Scientist: The site on this DUF433 domain-containing protein from a Planctomycetales bacterium features a helical glutamate amid leucines and alanines.

The target reads: MIFANPTLSVPLTTDDSGVVRIANTRIPLEAVVELFQSGETPEQIVEAYPVLHLDDVYAVFTYCLKYPAEIELYLQELASLAAKARSTALAIAKPPLTRAELRRRALNATFSHCQ

The starting minibinder, 69 residues long, reads: SVERFIRNFKDYLQIDYDDEELERLFSKFLEENGGDKSYPLHPKFGPFSPTGQRALNEFYKFVVKVLSQ

Backbone model:
């Protein structure tokens, strides 16, 4: 007897923004990876996120067990991208979300209206 | 919780903005992300978690988009 499906694919998709997600869900790969590293079981993860299929979570766990160095490099890359995004946002957000209003309050009777 | 997420958001990006307005914006953000909306609220996904950081940065992009319109 020969099994028709001797290999299984890891159910990862990359969306238009370059984010790696689980199958057809909006759950990013790192969410399942981090819960795996914290010791949660696939059953606990599906209980928390019922949109996930149990077999998909087990496949991700198998990948983490088989390629731990690749997963760590991925997490390090995500941390680096997040730090860069935060730095960019902080540079822009130094003018806060209410920049025009804060500038108006900070300026006395003689302030520029060209803003 | 939503309140915790907003507190983390304000601290993470050093934003001084009205909490009620941010909560309203967060509700809209979750609606646009579809059926998997609650994943950012999990206690493990704080501001030092890659998952938490992605959610905070995505919410920032959303807030900027909405307020610039």
């Amino acid at each position: 007897m020969i099994f028709a499906n001797p290999t299984l694919s890891v159910p990862l998709t990359t969306d238009d923004s370059g984010v790696v997600r689980i199958a057809n869900t909006r759950i990013p790969l790192e969410a399942v990876v981090e819960l795996f590293q914290s010791g949660e079981t696939p059953e606990q993860i599906v209980e928390a996120y019922p949109v996930l299929h149990l077999d998909d979570v087990y496949a991700v766990f198998t990948y983490c067990l088989k390629y731990p160095a690749e997963i760590e490099l991925y997490l390090q890359e995500l941390a680096s991208l997040a730090a860069k995004a935060r730095s960019t946002a902080l540079a822009i957000a130094k003018p806060p979300l209410t920049r025009a209003e804060l500038r108006r309050r900070a300026l006395n009777a003689t302030f520029s209206h060209c803003q | 919780s939503v309140e915790r997420f907003i507190r983390n958001f304000k601290d993470y990006l050093q934003i001084d903005y009205d909490d009620e307005e941010l909560e309203r914006l967060f509700s809209k953000f979750l609606e646009e992300n579809g059926g998997d909306k609650s994943y950012p609220l999990h206690p493990k996904f704080g501001p030092f978690s890659p998952t938490g950081q992605r959610a905070l940065n995505e919410f920032y992009k959303f807030v900027v988009k909405v307020l610039s319109q």

Colleague: Every structure and binding outcome here is computed, not measured. Edited residues are the binder's, their partners are the target's, and the template is the best design so far.

Scientist: How does p.Gly35Asp with p.Pro50Leu fare? Gly35 has no steady partner; Pro50, in helix 4, touches target Glu34 and Leu78.

Colleague: Better, by prediction, so it becomes the template. Leu50 reaches Leu75, Leu78 and Ala79, probably filling a hydrophobic patch, and its backbone NH, which proline lacks, hydrogen-bonds to Glu34. Asp35 grazes Val51.

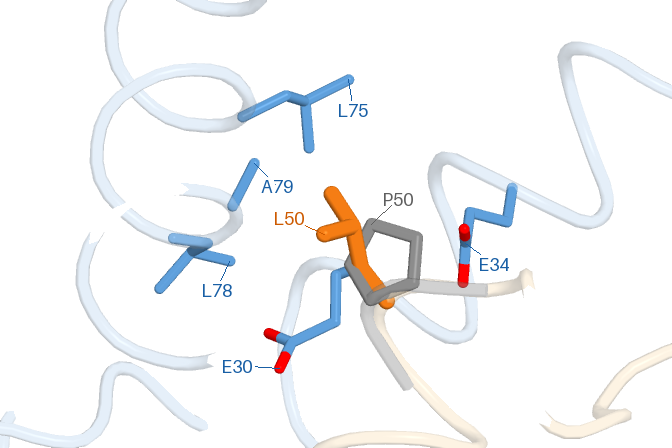
p.Pro50Leu near target Glu34, Leu75 and Leu78, with the old side chain gray, the new orange and the target blue. Dashes in these pictures mark polar contacts in a single prediction; the text goes by what most predictions agree on, which may be fewer bonds.

Scientist: Would reverting both, with p.Asp35Gly and p.Leu50Pro, reinforce binding alongside p.Phe45Leu? Loop residue Phe45 touches Ala31, Leu35 and Tyr49.

Colleague: No, it is likely undermined badly. The pose shifts, Leu45 misses Tyr49, and Pro50 loses Leu75, Ala79 and the hydrogen bond.

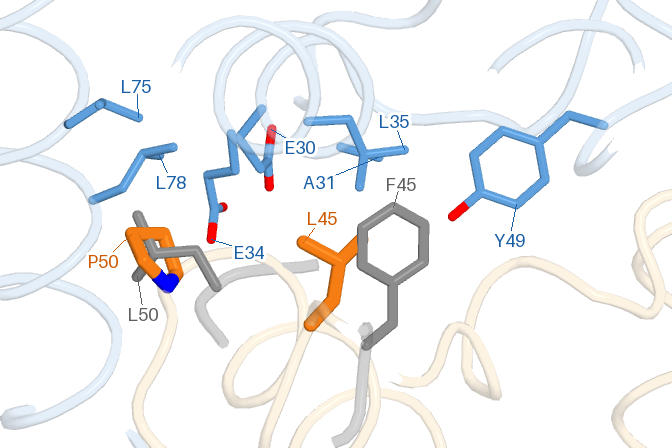
p.Leu50Pro and p.Phe45Leu near target Glu34, Leu35 and Leu78.

Scientist: How would p.Tyr12Trp, p.Asp36Glu and p.Tyr60Phe change engagement? The old residues touch Arg86, Val51 and Ala89, respectively.

Colleague: Predicted engagement strengthens, and all three enter the template. Trp12 adds Ala89 and Phe60 adds Ile92, plausibly covering more nonpolar surface. The longer Glu36 reaches Thr25 and hydrogen-bonds to Arg26's backbone. The credit can't be divided.

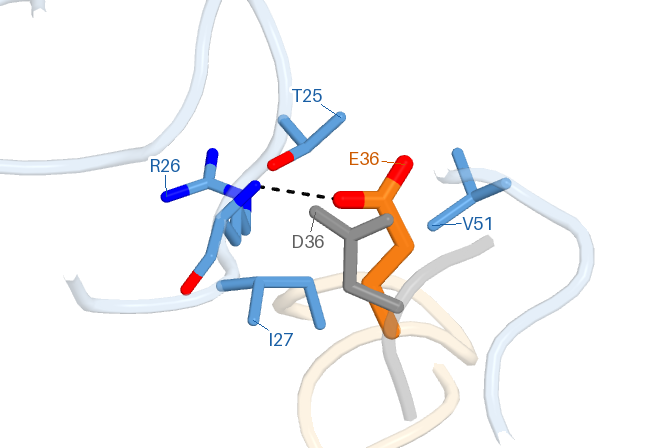
p.Asp36Glu near target Thr25, Arg26 and Val51, with the old binder laid onto the new pose.

Scientist: How do p.Ile15Val, p.Asn33Glu and p.His42Val affect binding thermodynamics? Ile15 touches Leu97, Asn33 grazes Arg26, and His42 meets Leu35 and Tyr49 while hydrogen-bonding to Glu40.

Colleague: Computed favourability goes down, and the pose moves. Val42 touches only Ala48, Val15 grazes Ala93, and Glu33 has no partner. The valines may be too short.

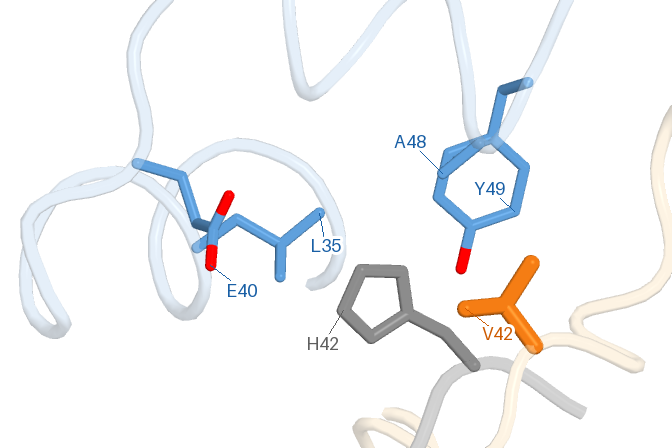
p.His42Val near target Leu35, Glu40 and Tyr49.

Scientist: How does p.Asp16Glu with p.Phe45Asp fare? Asp16 skims Leu97; Phe45 rests against Ala31 and Leu35.

Colleague: Worse, in the prediction. Glu16 loses contact and Asp45 only brushes Tyr49. A carboxylate probably suits that nonpolar patch poorly.

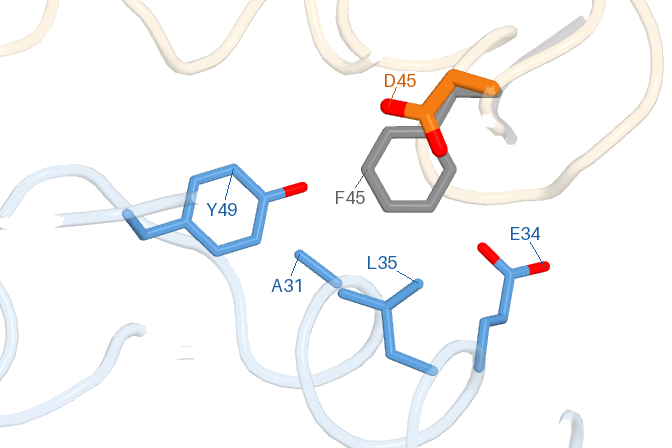
p.Phe45Asp near target Ala31 and Leu35.

Scientist: Would p.Lys10Trp, p.Trp12Gln and p.Leu50Tyr reinforce binding? Lys10 has no partner, Trp12 covers Arg86 and Ala89, and Leu50 fills the Leu75 patch.

Colleague: No, it is likely undermined severely. No reliable pose emerges, so contacts can't explain why.

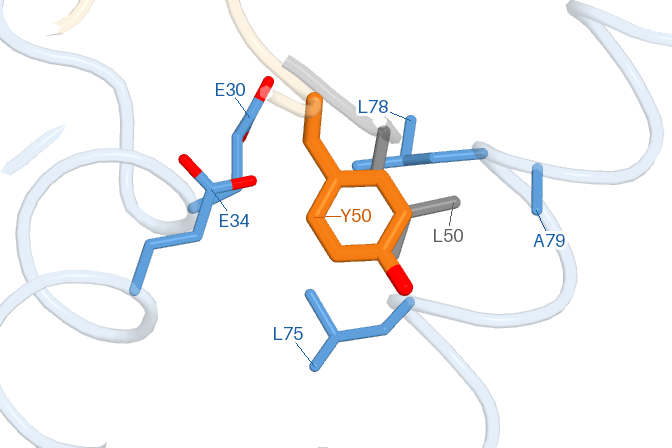
p.Leu50Tyr near target Glu34, Leu75 and Leu78.

Scientist: What do p.Phe48Ala and p.Glu58Ala do to engagement? Phe48 leans on Arg86; Glu58 forms a salt bridge with Arg21.

Colleague: Predicted engagement weakens sharply. Neither alanine reaches the target, and losing both arginine contacts is the likely cost.

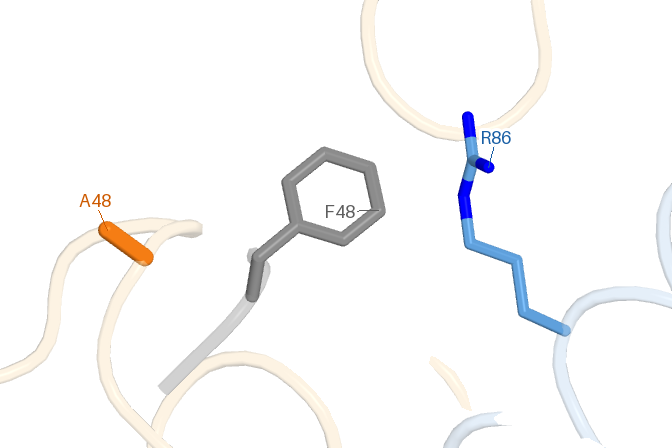
p.Phe48Ala near target Arg86.

Scientist: And favourability with p.Arg54Lys and p.Asn57Glu? Arg54 touches Val19 and Pro28 and pairs with Glu30's charge; Asn57 grazes Ala85.

Colleague: The computed value plunges, with no trustworthy pose. Lysine may not replace arginine's broad guanidinium group, but Glu57 could equally be responsible.

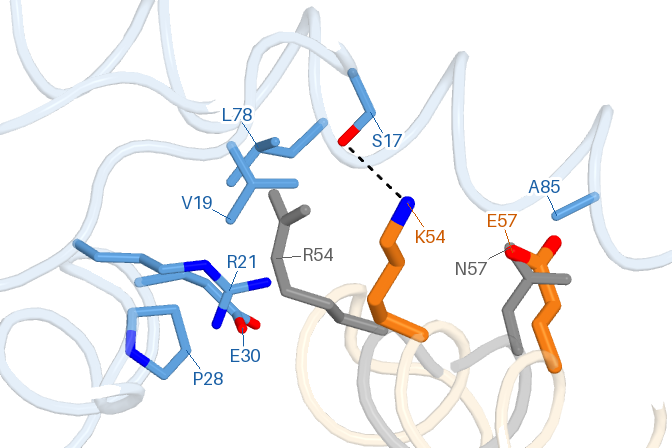
p.Arg54Lys and p.Asn57Glu near target Val19, Glu30 and Ala85.

Scientist: How does p.Thr51Met with p.Asn57Trp, again beside Ala85, fare? Thr51 hydrogen-bonds to Glu34 and the backbones of Glu30 and Ala31.

Colleague: Worse, as modelled. Trp57 spreads over Ala85, Thr88 and Ala89, but Met51 retains only its backbone's bond to Glu34. Added packing apparently can't replace the hydroxyl.

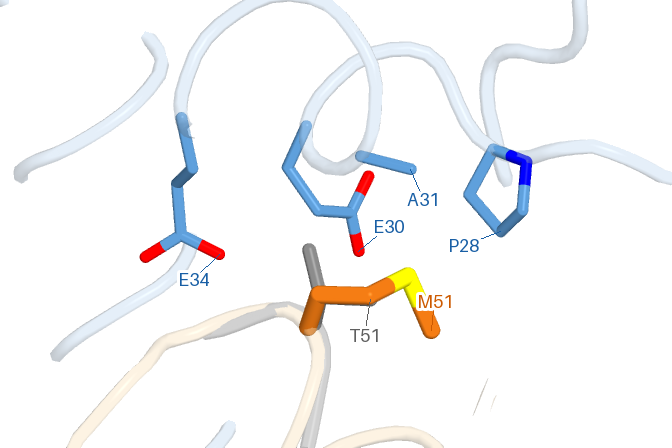
p.Thr51Met near target Glu30, Ala31 and Glu34.

Scientist: Would p.Tyr17Glu and p.Arg54Phe reinforce binding? Tyr17 skims Arg99, and Arg54 holds the Glu30 salt bridge.

Colleague: No, it is likely undermined. Glu17 brushes Leu97, and Phe54 turns toward Leu78, Leu81 and Ala82. The salt bridges from binder positions 54 and 58 both vanish, probably outweighing the new packing.

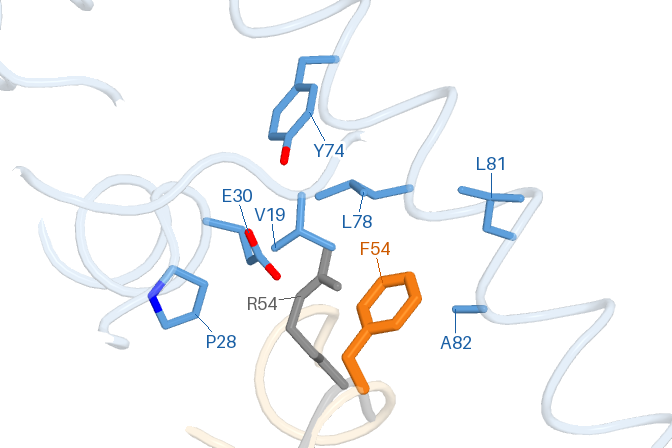
p.Arg54Phe near target Glu30, Leu78 and Leu81.

Scientist: How would p.Ile15Tyr and p.Phe48Val alter engagement? These loop residues touch Leu97 and Arg86, respectively.

Colleague: It is predicted to weaken greatly, without a dependable pose. As with alanine, removing the ring at 48 may matter, though neither edit is isolated.

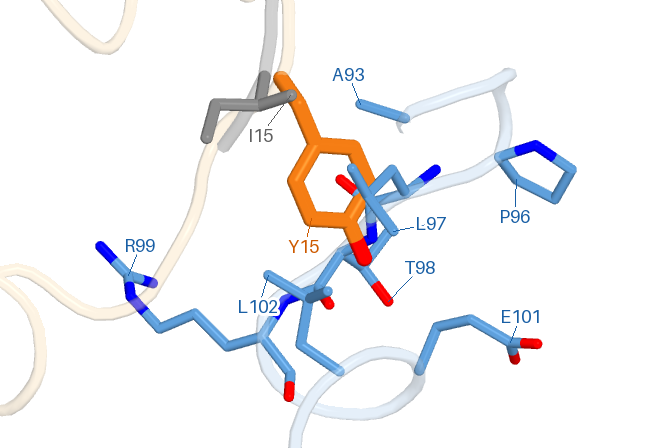
p.Ile15Tyr near target Leu97, with the variant laid onto the template's pose.

Scientist: What happens to favourability with p.Asn33Tyr and p.Ser49Ala? Asn33 only brushes Arg26, and Ser49 only brushes Glu34.

Colleague: It drops steeply in the prediction, and no convincing pose forms. Such faint contacts don't explain that; Ser49's hydroxyl might cap binder helix 4.

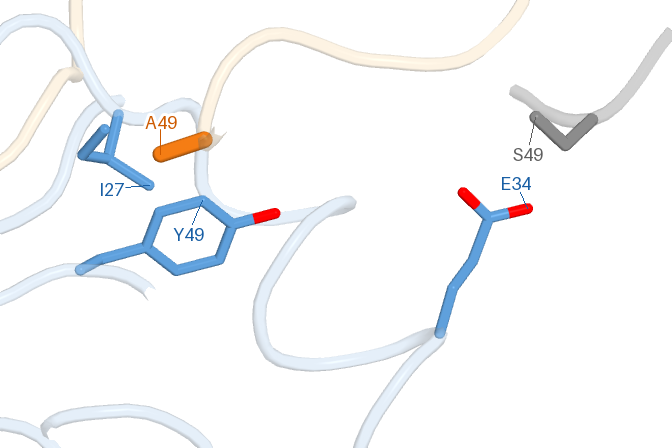
p.Ser49Ala near target Glu34, with the variant laid onto the template's pose.

Scientist: How do p.Asp18Thr, p.Glu36Asp and p.Leu50Phe fare? Asp18 has no partner, Glu36 bonds to Arg26's backbone, and Leu50 lies against Leu75 and Leu78.

Colleague: Far worse, by prediction. Thr18 stays free and Phe50 keeps leucine's partners, but Asp36 loses its bond, and binder Thr51 loses its bond to Glu30. The bulkier ring may disturb the fit.

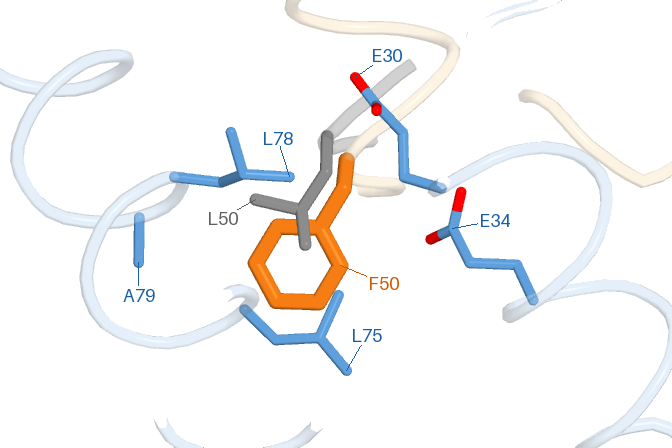
p.Leu50Phe near target Glu34, Leu75 and Leu78.

Scientist: Would p.Leu13Val, p.Leu50His and p.Gln53Trp reinforce binding? Leu13 touches Ala89 and Ala93, Leu50 its hydrophobic patch, and Gln53 Ala82.

Colleague: No, it is likely undermined heavily. Trp53 adds Leu81 and Ala85, but Val13 misses Ala93 and binder Glu36 loses contacts. His50 keeps the same neighbours, yet may be too polar for them.

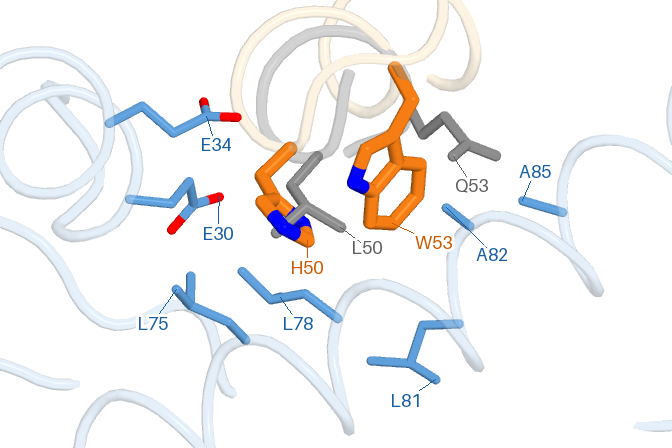
p.Leu50His and p.Gln53Trp near target Leu78, Leu81 and Ala82.

Scientist: How would p.Glu36Asp with p.Leu50Pro change engagement? Glu36 spans Thr25, Arg26 and Val51; Leu50 spans Glu30 and Glu34 across to Ala79.

Colleague: Modelled engagement weakens. Asp36 keeps the Arg26 bond this time, while Pro50 loses the hydrophobic patch and its Glu34 bond, the likelier cause.

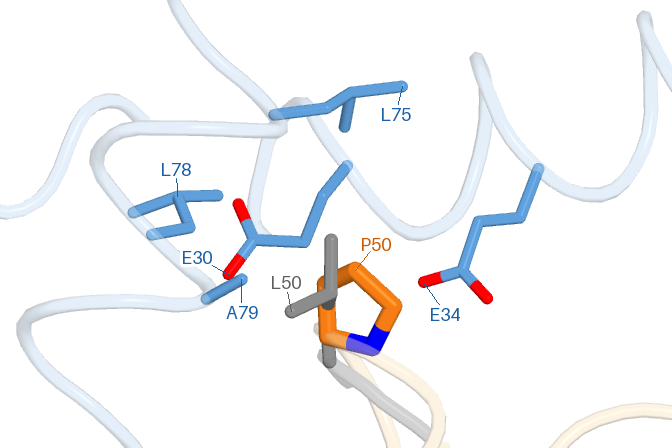
p.Leu50Pro near target Glu30, Glu34 and Leu78.

Scientist: And favourability with p.Trp12Glu and p.Leu50Tyr? Trp12 lies on Arg86 and Ala89, and Leu50 on Leu75 and Leu78.

Colleague: Predicted favourability falls sharply, with no credible pose. Both Tyr50 candidates also remove Trp12, so crowding at 50 and lost packing at 12 are each plausible.

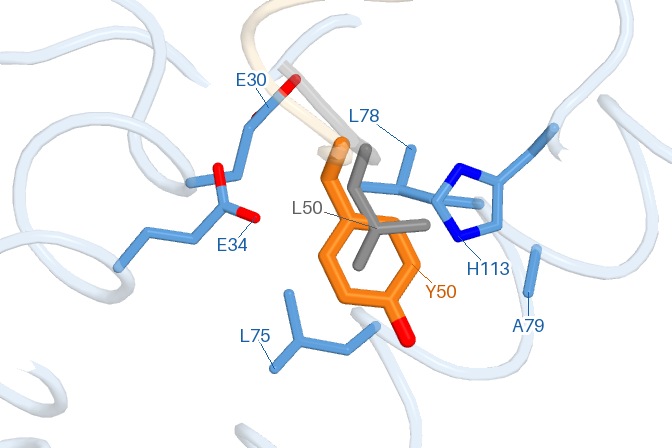
p.Leu50Tyr near target Leu75, Leu78 and Ala79.

Scientist: How do p.Leu50Pro, p.Leu56Met and p.Phe60Tyr fare? Leu50 bonds to Glu34 beside its patch, Leu56 has no partner, and Phe60 touches Ala89 and Ile92.

Colleague: Far worse, as computed. Met56 finds no partner either. Pro50 loses Leu78, Ala79 and the bond, and Tyr60 loses Ile92, probably eroding two nonpolar contact areas together.

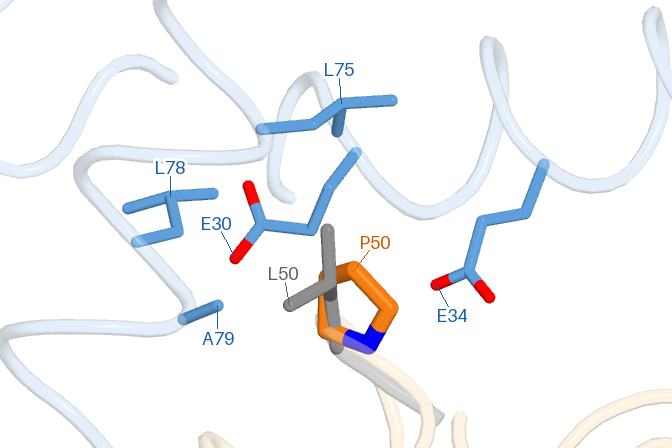
p.Leu50Pro near target Glu34, Leu75 and Leu78.

Scientist: Which design comes out best overall?

Colleague: The template carrying p.Tyr12Trp, p.Gly35Asp, p.Asp36Glu, p.Pro50Leu and p.Tyr60Phe. It is predicted to bind far better than the start, with a confidently modelled interface.

Its sequence is: SVERFIRNFKDWLQIDYDDEELERLFSKFLEENGDEKSYPLHPKFGPFSLTGQRALNEFFKFVVKVLSQ

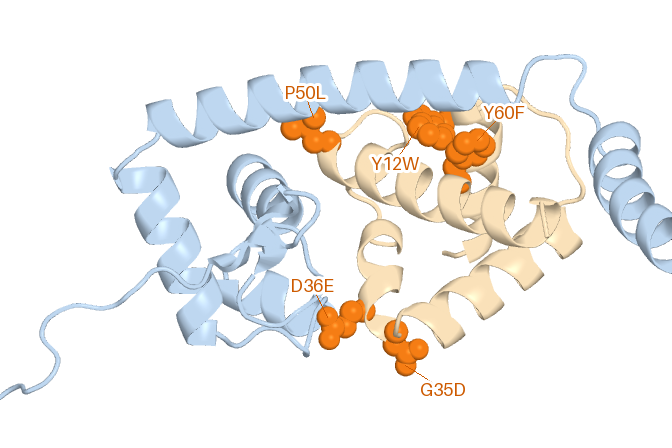
The whole final complex, with the target pale blue, the binder pale orange and side chains that differ from the start as orange spheres.

Scientist: So what does this target want from a binder?

Colleague: The predictions favour binder Leu50 against target Leu75, Leu78 and Ala79, with Thr51's hydroxyl and both backbones bonding to target Glu34. They favour binder Arg54 and Glu58 opposite target Glu30 and Arg21, and binder Glu36 reaching the target's Arg26 loop.

Binder Trp12, Leu13, Phe48 and Phe60 supply large nonpolar side chains along the target helix from Arg86 to Ala93, while binder His42 and Phe45 cover target Leu35. Because edits come in groups, individual roles remain inferences. Still, the predictions argue against proline or aromatic rings at 50, charge at 45, shrinking 12 or 48, and trading hydrogen bonds or salt bridges for bulk.